# Substitutions in a minibinder against an SMI1/KNR4 family protein

The starting design is an 80-residue minibinder that lays its third helix across strands and loops of an SMI1/KNR4 family protein from Bacillaceae. However plausible, all structures and binding effects here are computed, not measured.

Target: MSFNEIEEKLKDFEIEIFSEKDHVKEEIEEIEKKYKIKLPDDYKQFLLKYGASMICDDDVFYKSLEQDTWSEDEFQVVEFFYGLEETELDLDIQDKIDSYSERFPEGIIPIASSPFGNEICLQAKGDNIGKIYFWDHEYRKSEGDFFLVANTFTDFIKSLVKKL

Starting design: SRRERRERAERIVAAAVEKNRDKVESAEIRMGEEHVIVSLRMRRSGRVVDLRVPNDHIDQASPLRIHRSLLLAALLADRR

Predicted starting complex, target first:
Amino acid sequence: MSFNEIEEKLKDFEIEIFSEKDHVKEEIEEIEKKYKIKLPDDYKQFLLKYGASMICDDDVFYKSLEQDTWSEDEFQVVEFFYGLEETELDLDIQDKIDSYSERFPEGIIPIASSPFGNEICLQAKGDNIGKIYFWDHEYRKSEGDFFLVANTFTDFIKSLVKKL
Amino acid sequence: SRRERRERAERIVAAAVEKNRDKVESAEIRMGEEHVIVSLRMRRSGRVVDLRVPNDHIDQASPLRIHRSLLLAALLADRR
Repeated sequence: MSFNEIEEKLKDFEIEIFSEKDHVKEEIEEIEKKYKIKLPDDYKQFLLKYGASMICDDDVFYKSLEQDTWSEDEFQVVEFFYGLEETELDLDIQDKIDSYSERFPEGIIPIASSPFGNEICLQAKGDNIGKIYFWDHEYRKSEGDFFLVANTFTDFIKSLVKKL
Repeated sequence: SRRERRERAERIVAAAVEKNRDKVESAEIRMGEEHVIVSLRMRRSGRVVDLRVPNDHIDQASPLRIHRSLLLAALLADRR
């Protein structure tokens, strides 16, 4: 099961979860209905168990399939993972989907923050469901653009490494 | 305004250095047209890393988000 691979990888790190409530898959089904999207199973399971969190380790980077113009190589950082409830850190995924509704192509949703207002996103509609992108909000003089990070959420998580 | 942004950036960056003294020795800021340039001296390497923080992020994001962004971006830059 790919979620088992996600959990095995996350054991390498200290994770702080900010959620105070337990969540159930029906909440995610309501989000899928509301936004007319489909989330892959590996991400849905991650969202239920690890939503609204951060990796506490400071030297953790993911490896991106495409190099963006923001970094000097293929490595990047994850700031916060979004979740299913409002927190003081502003990590409610529905609030984030709503805030970007006019800037993002249909079916692309933010799933985690990156430094300085950039986003890590997931394709949730169309032919490329499950692909992970980095969104640079300043690319092309602040118009923003997307760079392919990984083909699946599982691959994205498995690419996390602690300092070399 | 530019003055208000400078004052906010100075306050946020000073707090970020204090919060992360084990990793960051000192900081300086410089106001640019679209970005605040934050130069951090990294304690482990002795290097200075320059971070380009968008003006709108300084103006709008919570200080806690900016602190985390600064630390993560600095560590990414310092890994080379």

Along that helix, R65 and S69 make polar contacts with target E79, L72 and L76 rest on target V77, and R79 pairs with target D73. Binder V53, P54, H57, L70 and A73 gather around target F116. Each round alters the incumbent, the best design so far.

## Round 1: S69N and L72K

S to N at position 69 with L to K at position 72 is a probable large impairment of binding. In helix 3, serine's hydrogen bonds to target E79 and F116 are at stake, and a charge replaces the leucine against target V77. No reliable pose emerges, so the starting design stays.

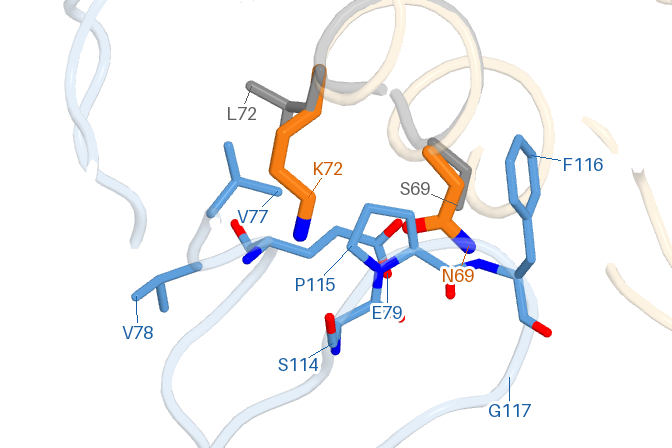
S69N and L72K overlaid on the earlier pose near target V77, E79 and F116, with old side chains gray, new ones orange and target residues blue. Only one of the repeated predictions is pictured each time, with dashes for its possible hydrogen bonds; only those that persist from model to model count as bonds in the text.

## Round 2: R11E and S69N

R to E at position 11 with S to N at position 69 is predicted to be strongly affinity-reducing. Binder R11, in helix 1, has no steady target contact, though reversing its charge might disturb the fold. The variant's placement is uncertain, and neither substitution is isolated.

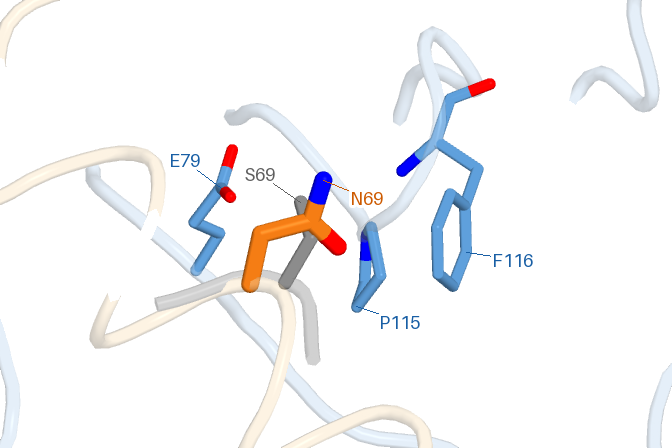
S69N beside target E79, P115 and F116.

## Round 3: S69N and L76A

As far as predicted binding goes, S to N at position 69 with L to A at position 76 is very detrimental. N69 still hydrogen-bonds to target E79. Leucine covers target F61, W70, F75, Q76 and V77, whereas alanine reaches only F61, suggesting a costly loss of hydrophobic burial.

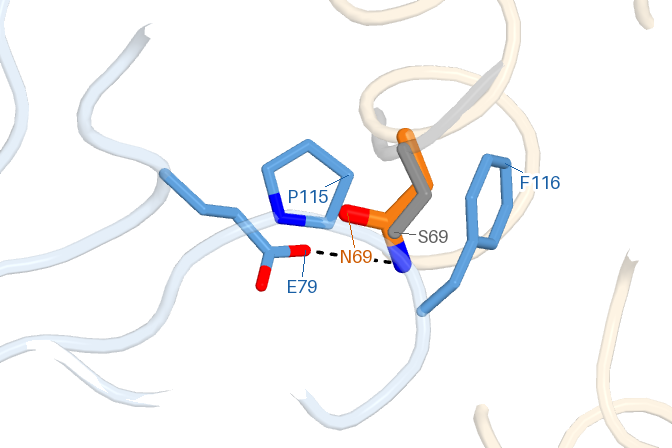
S69N with target E79, P115 and F116.

## Round 4: A16M and L72K

With A to M at position 16 and L to K at position 72, the complex is expected to form far less readily. Position 16, in helix 1, makes no lasting contact either way. K72 adds a hydrogen bond to target V78's backbone, perhaps too little to repay partly burying a charge.

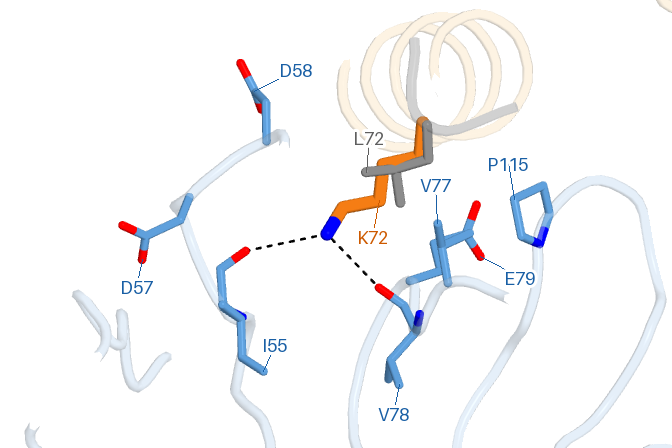
L72K near target V77, V78 and E79.

## Round 5: P54L and L75A

P to L at position 54 with L to A at position 75 sends predicted affinity sharply down. Proline in strand 3 fits against target F116, H137 and E138, while leucine only grazes H137. In helix 3, alanine gives up most of the contact with target D58. Both losses may matter.

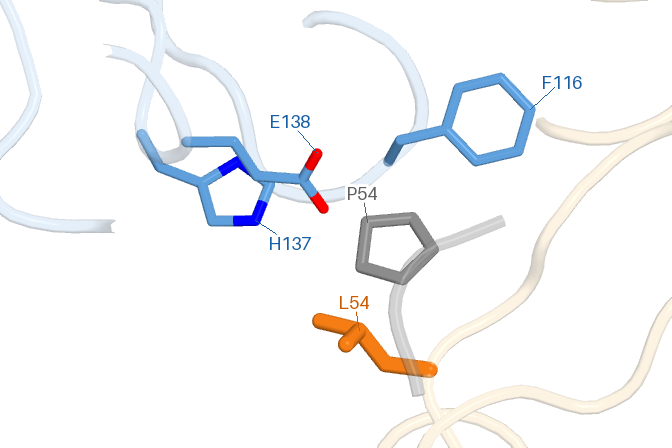
P54L beside target F116, H137 and E138.

## Round 6: L72F and R79Y

L to F at position 72 with R to Y at position 79 is a probable severe impairment. Phenylalanine may crowd target V77 and E79, and tyrosine cannot keep arginine's salt bridge to target D73. There is no dependable pose to check either idea.

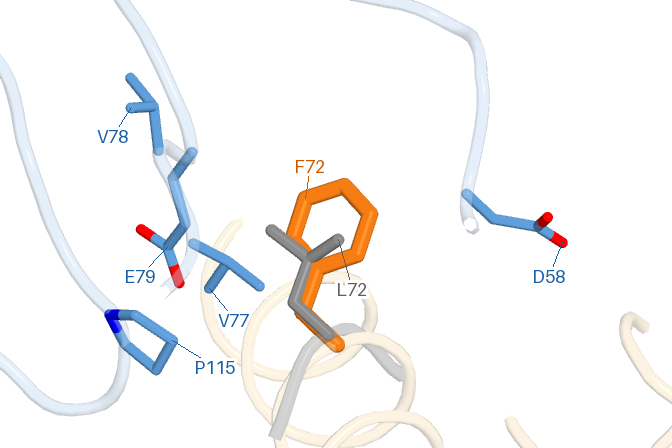
L72F near target V77, E79 and P115.

## Round 7: D56E and R79G

D to E at position 56 with R to G at position 79 is computed to be affinity-reducing. Position 56, in helix 2, loses only a glancing contact with target H137. Glycine forfeits the salt bridge to target D73 and packing against target F61 and F75, plausibly the greater cost.

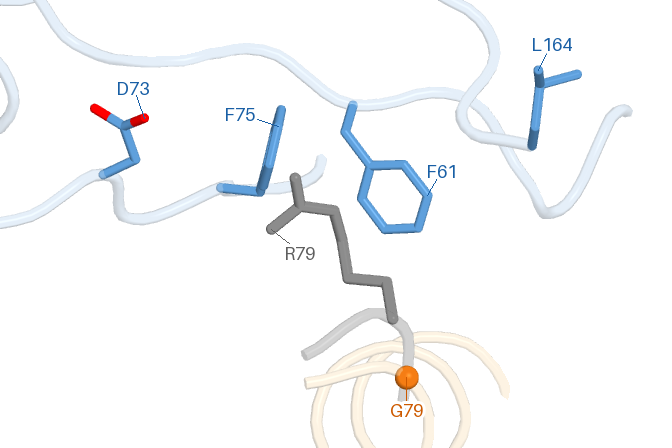
R79G beside target F61, D73 and F75.

## Round 8: H57W and A73F

For modelled binding, H to W at position 57 with A to F at position 73 is beneficial. Both old residues touch only target F116. Tryptophan in helix 2 adds target G117, while phenylalanine in helix 3 adds target W70, Q76, V77 and P115. The rings seem to fill unused, largely hydrophobic space, although their contributions cannot be separated. Both are carried forward.

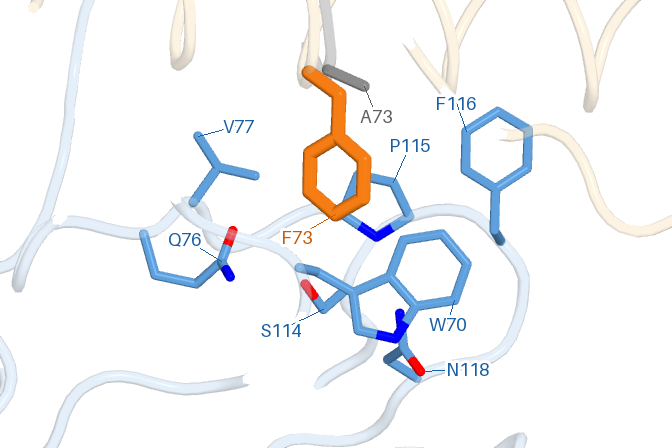
A73F among target W70, Q76, V77, P115 and F116.

## Round 9: R68Q and L75R

With R to Q at position 68 and L to R at position 75, the complex is predicted to form much less readily than the new incumbent's. Glutamine removes helix 3's R68 salt bridge to target E79. Arginine at 75 could in principle pair with target D58, which leucine touches, but no trustworthy pose results.

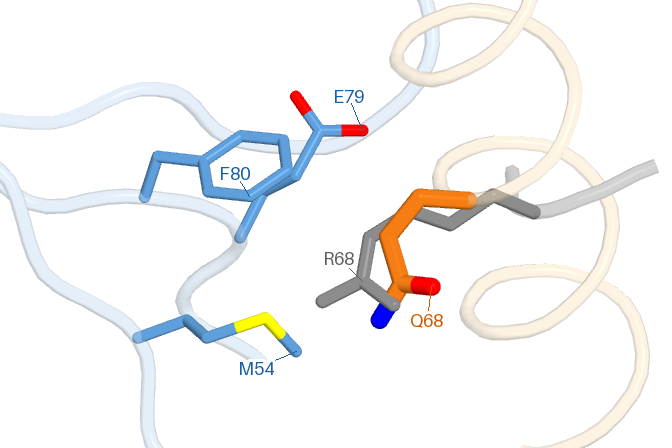
R68Q near target M54, E79 and F80.

## Round 10: L72K and F73V

L to K at position 72 with F to V at position 73 drops computed affinity steeply. Lysine leaves target E79 and P115 and hydrogen-bonds to the target backbone at I55 and D57. Valine keeps target P115 and F116 but loses W70, Q76 and V77. The new bonds apparently cannot replace that packing.

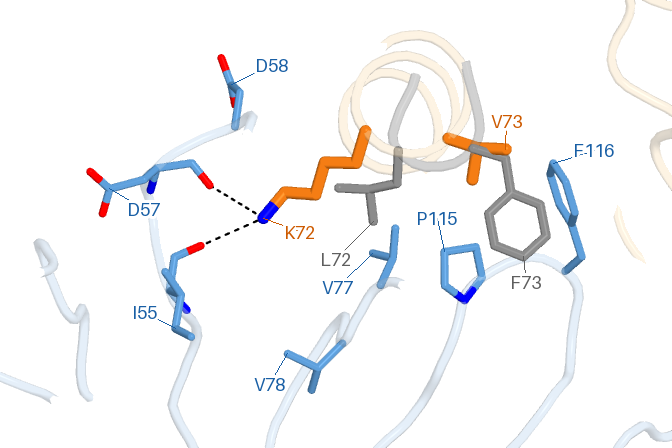
L72K and F73V near target I55, D57, V77 and F116.

## Round 11: W57F and L72K

W to F at position 57 with L to K at position 72 is a probable major impairment. The ring against target F116 and G117 shrinks, and the side chain against target P115 becomes charged. With the binder's placement unresolved, contacts cannot explain the result.

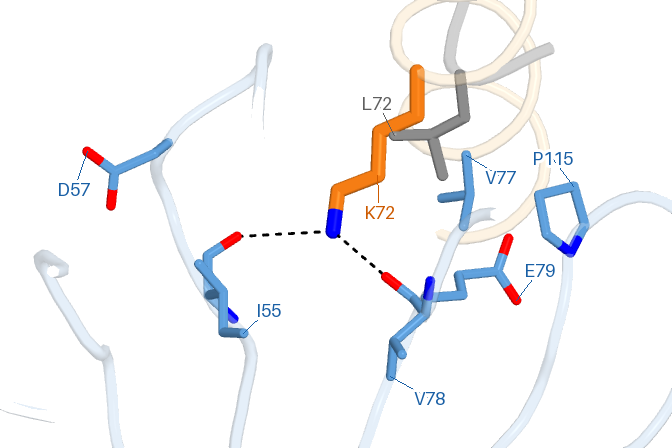
L72K near target V77, E79 and P115.

## Round 12: L70F and L76W

L to F at position 70 with L to W at position 76 is modelled as strongly affinity-reducing. Position 70, in helix 3, keeps its contact with target F116. Tryptophan trades target F61, F75, Q76 and V77 for W70 alone, suggesting it is too bulky for leucine's site.

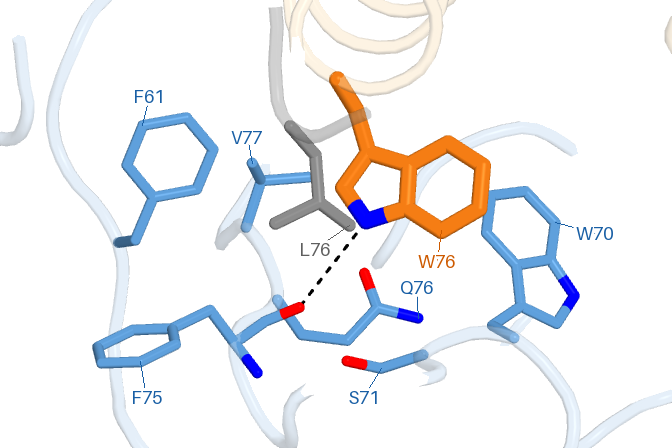
L76W among target F61, W70, F75 and V77.

## Round 13: P54D and L76F

As far as predicted binding goes, P to D at position 54 with L to F at position 76 is highly detrimental. Aspartate brings charge to where proline meets target W70 and F116, and a rigid ring may fit poorly beside target F61. Lacking a credible pose, both explanations are tentative.

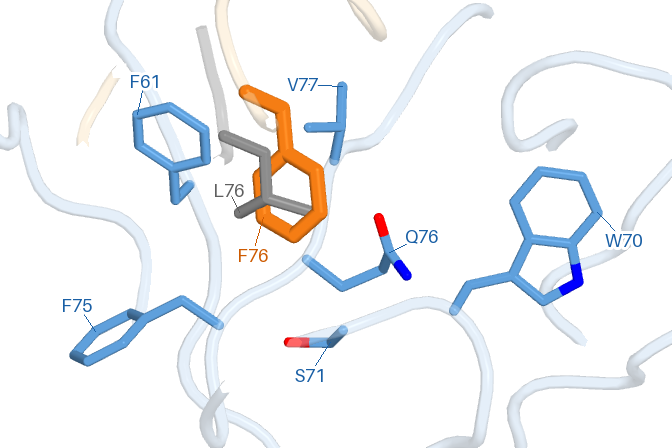
L76F near target F61, F75 and V77.

## Round 14: L72Y and L76Q

After L to Y at position 72 and L to Q at position 76, the complex is expected to form far less readily. Tyrosine adds bulk by target E79 and P115, and polar glutamine may suit target F61 and V77 poorly. The new contacts are uncertain.

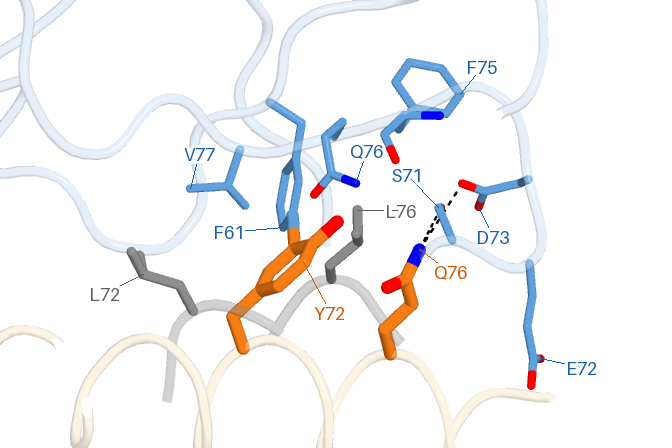
L72Y and L76Q with target F61, F75 and V77.

## Round 15: W57F and S69N

W to F at position 57 with S to N at position 69 moves predicted affinity up. F57 keeps target F116 but releases G117. N69 retains serine's contacts with target P115 and F116 and adds a hydrogen bond to target E79. Binder R68 also gains a salt bridge to target D58 as binder K23 loses one.

Both substitutions join the incumbent, though each appears earlier in losing pairs. Different partner substitutions, or for N69 the presence of binder F73, may explain the reversal.

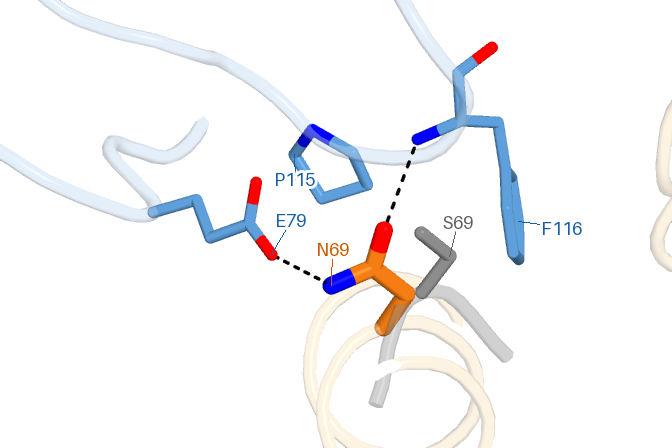
S69N beside target E79, P115 and F116.

## Round 16: F57I and R79L

F to I at position 57 with R to L at position 79 is a probable large impairment. Isoleucine removes an aromatic partner for target F116, and leucine cannot form a salt bridge with target D73. Either could matter, but the pose is too doubtful to tell.

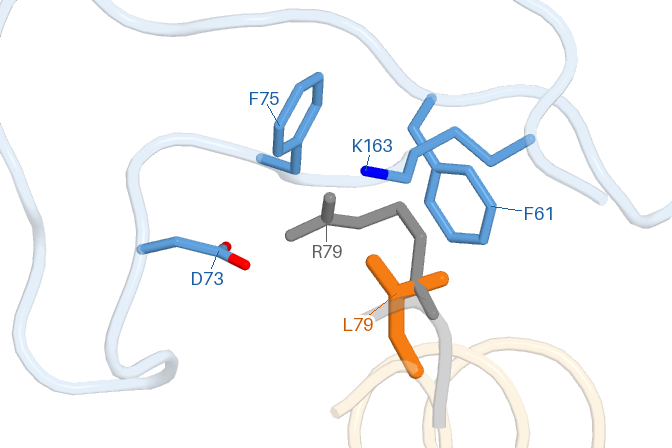
R79L near target F61, D73, F75 and K163.

## Round 17: H35N and N69K

H to N at position 35 with N to K at position 69 is predicted to be sharply affinity-reducing. Histidine in strand 2 hydrogen-bonds to target E138. Lysine complements target E79 in charge but may be too long for asparagine's niche by target P115. No firm pose supports a closer reading.

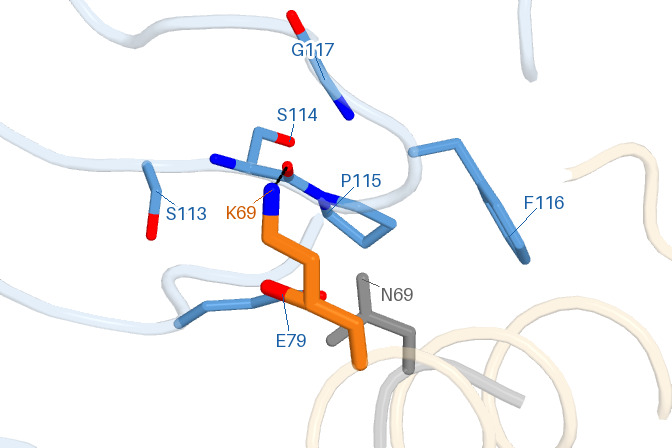
N69K near target E79, P115 and F116.

## Round 18: V53E and F57Y

For computed binding, V to E at position 53 with F to Y at position 57 is very detrimental. Valine in strand 3 and phenylalanine both lean on target F116, where a carboxylate and a hydroxyl may be costly to bury. The variant cannot be placed reliably.

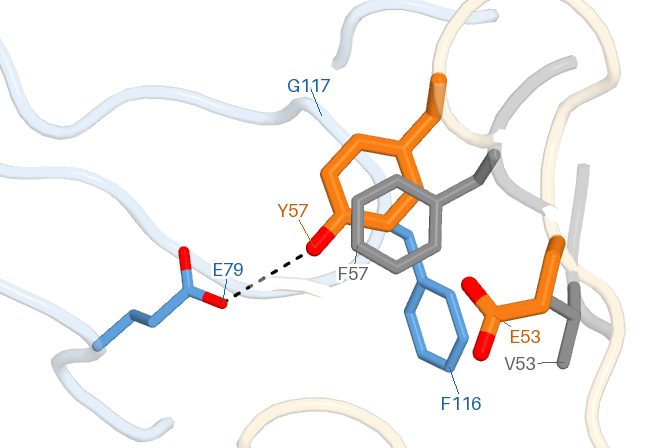
V53E and F57Y near target E79, F116 and G117.

## The final design and what the target favors

The best design comes from round 15 and carries H to F at position 57, S to N at position 69 and A to F at position 73. Its interface is confidently modelled, and its predicted binding is far better than the starting design's.

Final design: SRRERRERAERIVAAAVEKNRDKVESAEIRMGEEHVIVSLRMRRSGRVVDLRVPNDFIDQASPLRIHRNLLLFALLADRR

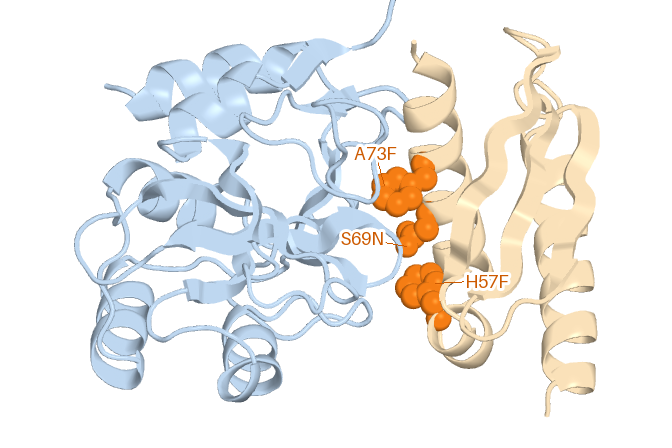
The final complex, with the target pale blue, the binder pale orange and side chains that differ from the start as orange spheres.

The predictions favor a nonpolar collar around target F116, made of binder V53, P54, L70 and the aromatic F57 and F73. They prefer leucine at binder positions 72 and 76, against target P115 and the target's F61, F75 and V77 patch respectively. Polar partners complete the interface: a compact N69 and a cationic R65 for target E79, R68 for target D58, R79 for target D73 and H35 for target E138.

They disfavor lysine or aromatic rings at 72, smaller, bulkier or polar residues at 76, acids at 53 or 54, and losing arginine at 68 or 79. Because every round changes two residues, these single-position preferences remain inferences.